# A nanobody against a bacterial AgmX/PglI C-terminal domain-containing protein

A phenylalanine projects from a helix of this target, a bacterial AgmX/PglI C-terminal domain-containing protein, with several side chains of the starting nanobody gathered around it. All structures here are computed, and each effect comes from comparing predicted interfaces, not from measurement.

Target sequence: MNKLLLVVAFATSACAGGPKRDIRGEIGVKLASAQTPIQACFQNSLYTNRKLRGMYVMQMAVNADTGEFGEINLRRDEPQDPVLRFCVISVLAKLKLDKPPGKRVELESVPIKFDWSNP

Starting nanobody: EVQLVESGGGQVETGGSLRLSCQASGSTFYDYNVAWFRQRPGKEREFVATIIDHRNYTTYGSSVKGRFTISRDNAKSTVYLQMNSLKPEDTAVYYCYALDDAPHSWGQGTQVTVSS

The two are predicted to dock like this:
Amino acid sequence: MNKLLLVVAFATSACAGGPKRDIRGEIGVKLASAQTPIQACFQNSLYTNRKLRGMYVMQMAVNADTGEFGEINLRRDEPQDPVLRFCVISVLAKLKLDKPPGKRVELESVPIKFDWSNP
Amino acid sequence: EVQLVESGGGQVETGGSLRLSCQASGSTFYDYNVAWFRQRPGKEREFVATIIDHRNYTTYGSSVKGRFTISRDNAKSTVYLQMNSLKPEDTAVYYCYALDDAPHSWGQGTQVTVSS
């Protein structure tokens, strides 16, 4: 076994097919892009409901053929503000992967924490 | 500013159907995300259904899924809630709400009463 040749071949093991697509990483990037508009949902609701507290835990799925985020439900709704919930669902439902994942991806537990400190 | 008018409420027997309408005015109505909410007697306002304007994405509260259908006619600036297989538990004041770049006020609501 040639260690130096194996290290080079091992480091370029992707030469056979290239790197696999990181679909969950792409989903993470899209969810991260939603942080600012979701925080804006919370800030707007604070003007009318100063008792808003807590977090959401969301369920959703990414469509196999379109890459669109959908099937959005709340596993946990601590703020219990239906306008806030509508705003957050609206932001998440507009998310879409740049390329379809080819397979439906379930997201069973996506925590959304609100920063109640004044930004 | 969006102005919302709910209509189509009324009294109906269990198992019956009603179609609610939410008519909105504004320069960009089809850009709005629209939701139906309801307030049952003695309960807090709860989510019923929503439609996202650019993709017709819809989602429903678990208690109405399979029985209620939200839809949109952008030419008429109107969102509909078709309510089938109505139950006494569906008795409530129904409100529509539209969200764009800024919060909007609720409509006045329309009463739905489902008798046994």
């Amino acid at each position: 076994m040639n260690k130096l040749l194996l290290v080079v071949a091992f480091a370029t093991s992707a030469c056979a097919g290239g790197p696999k697509r990181d679909i969950r990483g792409e989903i993470g990037v899209k969810l991260a892009s939603a942080q600012t508009p979701i925080q804006a949902c919370f800030q707007n609701s604070l003007y009318t409901n100063r008792k808003l507290r807590g977090m959401y835990v969301m369920q959703m799925a990414v469509n196999a053929d379109t890459g669109e985020f959908g099937e959005i439900n709340l596993r946990r709704d601590e703020p219990q503000d239906p306008v806030l919930r509508f705003c957050v669902i609206s932001v998440l439902a507009k998310l879409k992967l740049d390329k379809p994942p080819g397979k439906r991806v379930e997201l069973e537990s996506v925590p959304i924490k609100f920063d109640w400190s004044n930004p | 500013e969006v102005q919302l008018v709910e209509s189509g409420g009324g009294q109906v027997e269990t198992g019956g159907s009603l179609r609610l309408s939410c008519q909105a005015s504004g320069s960009t109505f089809y850009d709005y995300n629209v939701a139906w909410f309801r307030q049952r007697p003695g309960k807090e306002r709860e989510f019923v259904a929503t439609i996202i304007d650019h993709r017709n994405y819809t989602t429903y509260g678990s208690s109405v899924k399979g029985r209620f259908t939200i839809s949109r006619d952008n030419a008429k600036s109107t969102v509909y809630l078709q309510m089938n297989s109505l139950k006494p538990e569906d008795t409530a004041v129904y409100y529509c709400y539209a969200l764009d770049d800024a919060p909007h006020s609720w409509g006045q609501g329309t009463q739905v009463t489902v008798s046994s």

Numbering is sequential along each chain and follows no antibody scheme. Every replacement is made in the binder, on the running best.

The phenylalanine is the target's Phe86, contacted by the binder's Asn33, Ala35, Phe37, Thr50, Tyr97 and Leu99. The binder's CDR2 loop covers the target's Ser90, Ala93 and Lys94, farther along the helix, and reaches a neighbouring strand and loop running from Glu68 to Ile72.

## The helix and its neighbouring strand

Should N33D be considered a downgrade from the starting design? No, it is predicted to be a large upgrade. In CDR1, Asn33 lies against the target's Phe86 and Ser90 and hydrogen-bonds to the serine. Aspartate keeps the Phe86 contact, loses those with Ser90 in this model, and forms a salt bridge with the target's Lys94. The binder's Ile52 also picks up the target's Ile89. Adding a negative charge near the lysine, with almost no change in size, probably explains the gain. N33D is carried forward.

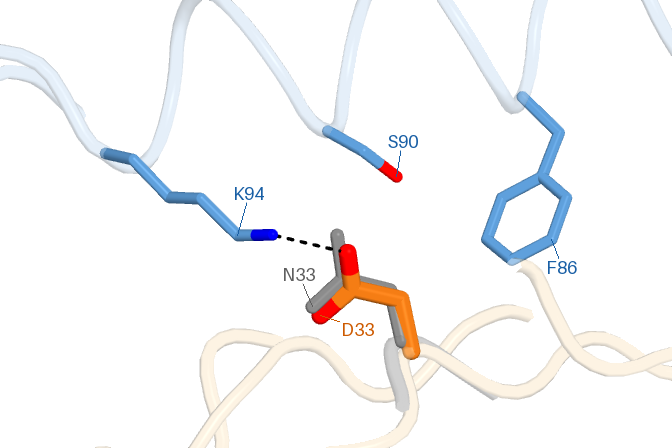
N33D beside the target's Phe86, Ser90 and Lys94, with the old side chain gray, the new one orange and target residues blue. Each close-up shows one of several predicted models, with close polar atoms joined by dashes; the text follows the consensus of the predictions, so the two can differ.

Could D33F + A35P + R55F weaken the interaction with the target? Yes, it likely weakens it greatly. The variant has no reliable modelled placement, so only the old contacts can guide us. Phenylalanines cannot reproduce the salt bridges from Asp33 to the target's Lys94 or from Arg55, in CDR2, to its Glu68. Proline also constrains the backbone beside the target's Phe86. No single replacement can be blamed.

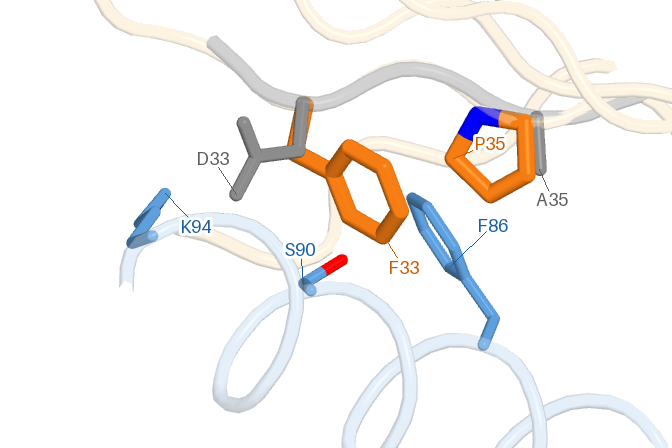
D33F and A35P, laid onto the earlier design's pose, near the target's Phe86, Ser90 and Lys94.

Can A35R + R55V + Y57R out-bind the running best? No, it is predicted to fall far short, again with no dependable pose. It puts a long, charged side chain where alanine meets the target's Phe86 and removes the partner of its Glu68. It also removes Tyr57, a CDR2 residue that rests on the target's Gly70, Ile72 and Ala93 and hydrogen-bonds to the backbone of Glu71 and Ile72. Any of these could contribute.

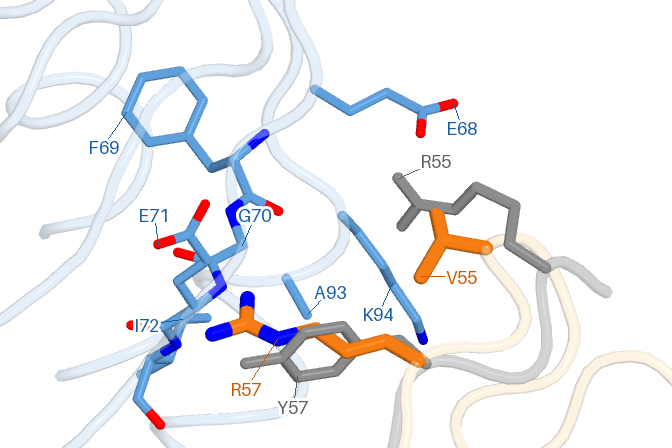
Y57R and R55V, laid onto the earlier design's pose, with the target's Glu68 to Ile72, Ala93 and Lys94.

## Around Lys94 and Phe86

Is D53A a downgrade from the running best? No, it is a predicted upgrade. Asp53, in CDR2, lies against the target's Lys94 without forming a salt bridge, and alanine only grazes it. The binder's Arg55 gains a hydrogen bond to the backbone of the target's Phe69, while Ile52 loses contact with the target's Ile89 and Ala93. Perhaps the loop settles better without a second acid near the lysine, though the contacts do not establish this. D53A is kept.

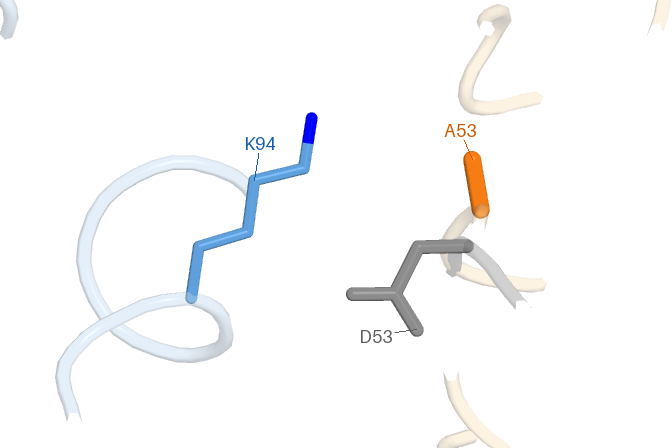
D53A next to the target's Lys94.

Could V34I weaken the interaction? Unlikely; predicted binding stays similar. Valine and isoleucine at this CDR1 position both make only glancing contact with the target's Phe86, so the extra carbon seems to add nothing to the interface. The running best is unchanged.

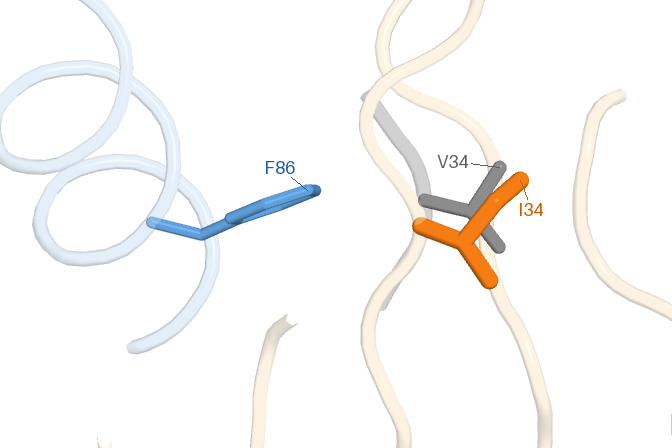
V34I near the target's Phe86.

Can H54V out-bind the running best? No, it ties in the prediction. His54, in CDR2, has no consistent target contact in this design, whereas valine leans on the target's Lys94. That added contact apparently counts for little, and the replacement is not kept.

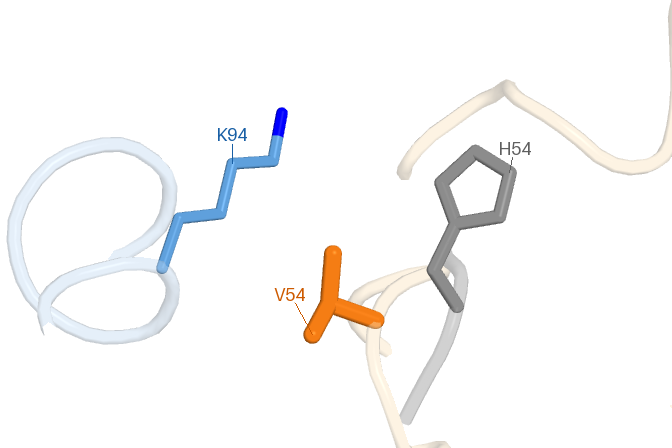
H54V beside the target's Lys94.

Should A35L + Y57I + L99M be regarded as a downgrade? Yes, a large predicted downgrade, with no trustworthy placement on the target. Leucine adds bulk next to the target's Phe86, and isoleucine lacks the ring and hydroxyl that Tyr57 brings to the target's Ile72. Methionine substitutes a more flexible chain for Leu99, which in CDR3 covers the target's Phe86 and Cys87. Their effects cannot be separated here.

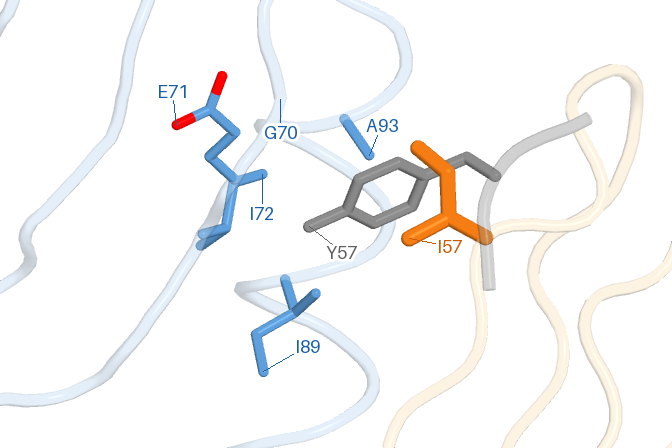
Y57I with the target's Gly70, Glu71, Ile72, Ile89 and Ala93.

Could A35P alone weaken the interaction? Yes, it likely weakens it. Proline touches the target's Phe86 just as alanine does. The binder even gains a hydrogen bond from Asp33 to the target's Ser90 and a contact from Phe47 to Phe86, so the contacts do not explain the decline. Proline's extra bulk or missing backbone NH may suit this position poorly. Ala35 stays.

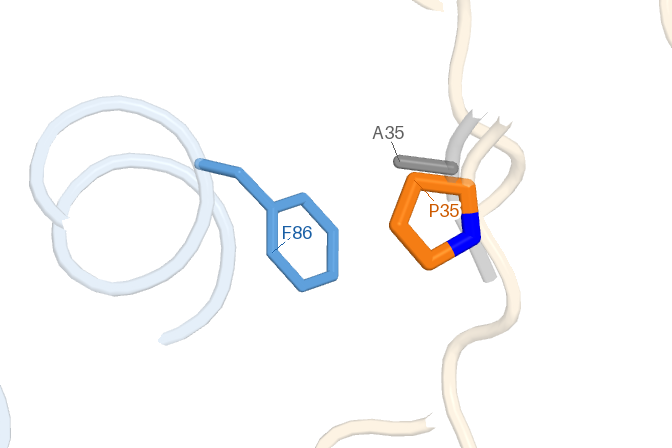
A35P against the target's Phe86.

## The loops at the rim of the site

Can V34I + A53S + H104R out-bind the running best? Yes, it is predicted to. Position 34 still only brushes the target's Phe86, and position 53 its Lys94, while neither histidine nor arginine at 104, in CDR3, holds a target contact. The gains lie elsewhere. The backbone of the binder's Asp101 hydrogen-bonds to the target's Asn44, Pro103 settles against that same asparagine, and Ile52 regains the target's Ala93. This suggests an indirect effect on loop positioning. V34I alone was neutral, but the credit cannot be assigned to either companion individually. All three are carried forward.

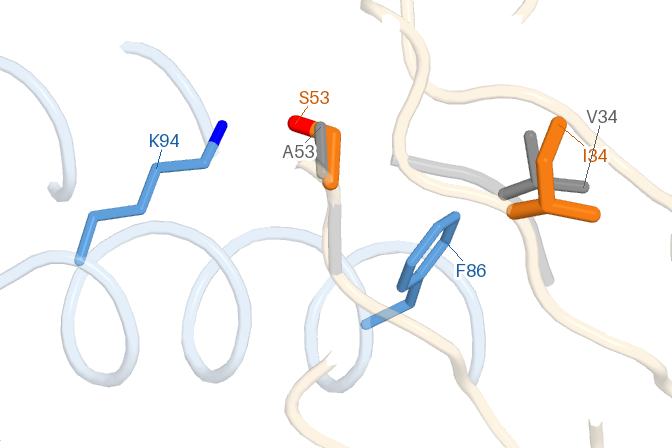
V34I and A53S with the target's Phe86 and Lys94.

Is I52V + H54V + A102D a downgrade? Yes, it is predicted to be one. Val52 keeps isoleucine's contacts with the target's Ser90, Ala93 and Lys94, and Val54 adds one with Lys94. In CDR3, Ala102 lightly touches the target's Asn44, but aspartate makes no lasting contact. The binder's Asp101 and Pro103 both lose Asn44, and its Phe47 loses the target's Arg85. A new acid beside Asp101 might unsettle CDR3, although this step does not isolate it. The set is dropped.

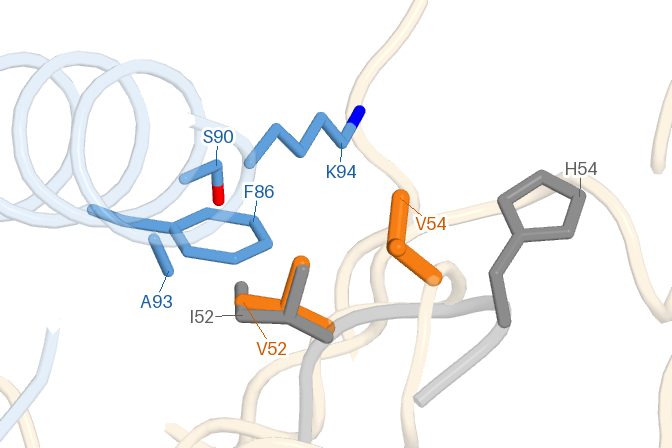
I52V and H54V with the target's Phe86, Ser90, Ala93 and Lys94.

## Between the strand edge and the helix face

Could Y57H weaken the interaction? Yes, it likely weakens it severely. Histidine still touches the target's Ile72 and Ala93, but loses Gly70 and the hydrogen bonds to the backbone of Glu71 and Ile72. The binder's Arg55 trades its bond to the target's Phe69 backbone for one to the backbone of Lys94. A smaller ring seems unable to span the distance that tyrosine covers, so Tyr57 stays.

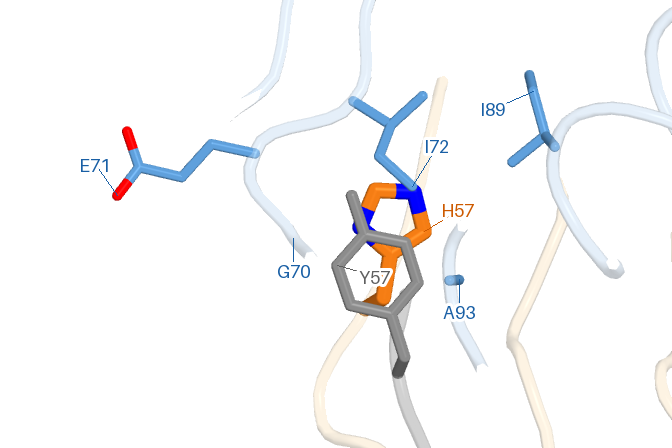
Y57H with the target's Gly70, Glu71, Ile72, Ile89 and Ala93.

Can Y57L out-bind the running best? No, the prediction puts it far behind. Of tyrosine's partners on the target, leucine retains only Ala93, and its side chain cannot hydrogen-bond. The binder's Thr59 also loses the target's Ile89, and Pro103 loses its Thr48. Taken with the histidine result, this suggests that the position needs both tyrosine's reach and its hydroxyl. The running best stands.

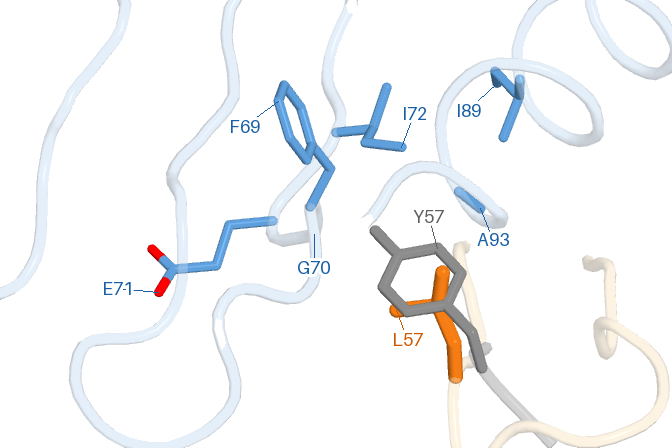
Y57L with the target's Phe69 to Ile72, Ile89 and Ala93.

Should I52V alone count as a downgrade? No, it is essentially a lateral move in the prediction. Valine covers the same target residues, Ser90, Ala93 and Lys94, and the binder's Asp33 gains contact with Ser90. Either branched side chain appears adequate, and Ile52 is retained. Since H54V was also neutral on an earlier design, suspicion for their joint decline with A102D falls on the aspartate, or on the combination.

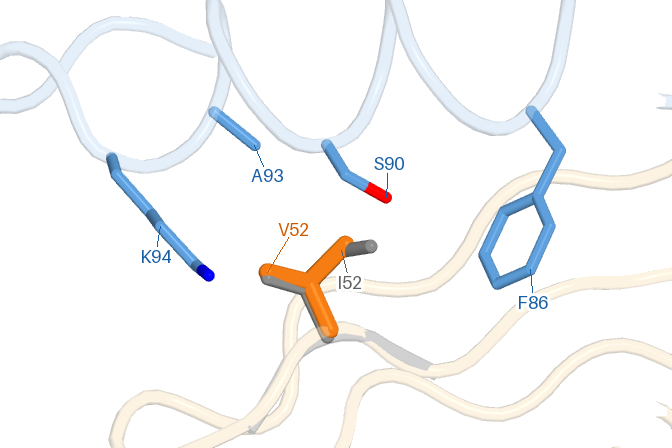
I52V with the target's Phe86, Ser90, Ala93 and Lys94.

Could R55G weaken the interaction? Yes, a large weakening is expected. Arginine lies along the target's Glu68, forms a salt bridge with it and hydrogen-bonds to the Phe69 backbone. Glycine does none of this and may also loosen CDR2. The binder's Asp101 and Pro103 lose the target's Asn44 as well, hinting at a wider shift. Arg55 stays.

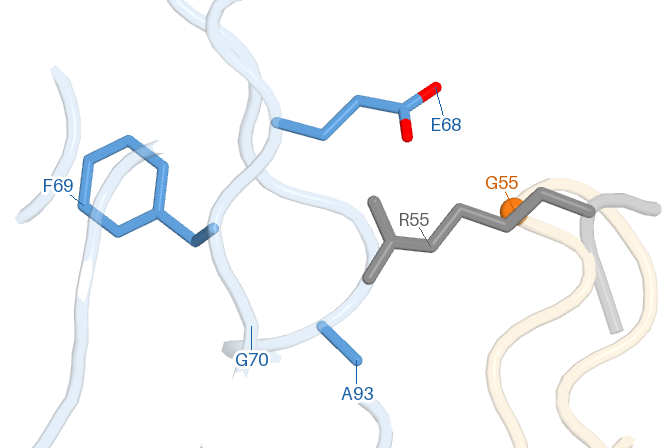
R55G with the target's Glu68, Phe69, Gly70 and Ala93.

Can A35V out-bind the running best? No, it is predicted to fall short by a wide margin. Valine still contacts the target's Phe86, but the binder's Phe37 no longer does, and CDR3 loses its contacts with the target's Asn44. The larger side chain probably keeps the ring from seating fully. Tight space would also fit the proline result and the poor combinations containing leucine or arginine here. Alanine is retained.

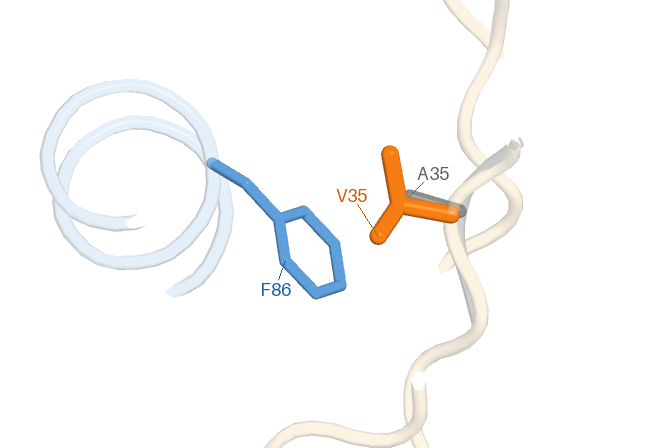
A35V against the target's Phe86.

Is R55M a downgrade from the running best? Yes, it is a predicted downgrade, though milder than R55G. Methionine still lies against the target's Glu68 but forms neither the salt bridge nor the bond to the Phe69 backbone. The binder's Ile52 also loses the target's Ala93. A long side chain seems to supply part of arginine's value, and its charged, hydrogen-bonding tip the rest. The replacement is not kept.

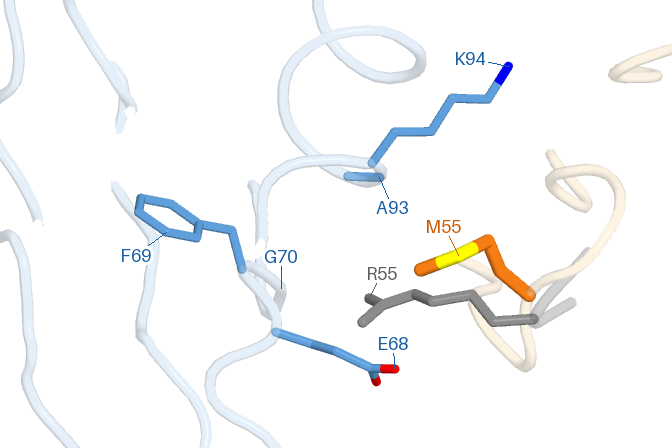
R55M with the target's Glu68, Phe69, Gly70, Ala93 and Lys94.

## What this target wants from a binder

The best design overall is N33D + V34I + D53S + H104R. It is predicted to bind far better than the start, with moderate confidence in the modelled interface.

Final nanobody: EVQLVESGGGQVETGGSLRLSCQASGSTFYDYDIAWFRQRPGKEREFVATIISHRNYTTYGSSVKGRFTISRDNAKSTVYLQMNSLKPEDTAVYYCYALDDAPRSWGQGTQVTVSS

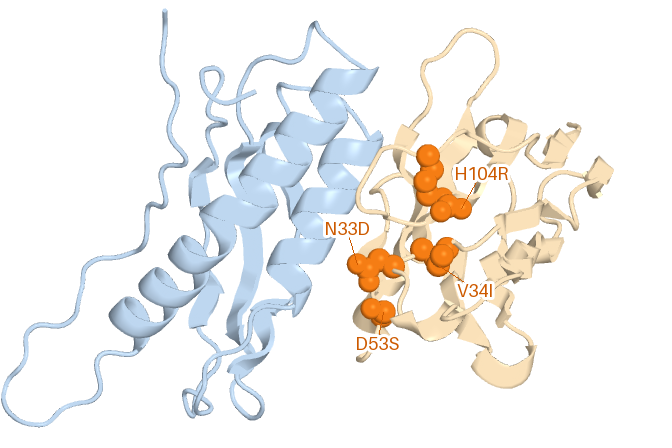
The whole final complex, with the target pale blue, the binder pale orange and side chains that differ from the start as orange spheres.

The predictions favor a close fit around the target's Phe86, with a small alanine at binder position 35. Phe37, Tyr97, Leu99 and Trp106 of the binder supply hydrophobic cover for the target's Val83 and Phe86, although none was tested alone.

Around that core, they favor specific polar partners. Binder position 33 does best with aspartate, which in the final model pairs with the target's Lys94 and hydrogen-bonds to its Ser90. Position 55 favors arginine, facing the target's Glu68 and Phe69 backbone. Position 57 favors tyrosine, reaching the backbone of the target's Glu71 and Ile72. Contact between CDR3 and the target's Asn44 also accompanies the best design.

There is more freedom at binder positions 34 and 52, which accept valine or isoleucine, and at 54, which accepts histidine or valine. Position 53 fares better with a small, uncharged residue than with aspartate. The predictions argue against bulk or proline at 35, loss of the charge at 55, a shorter side chain at 57 and, more tentatively, an acid at 102.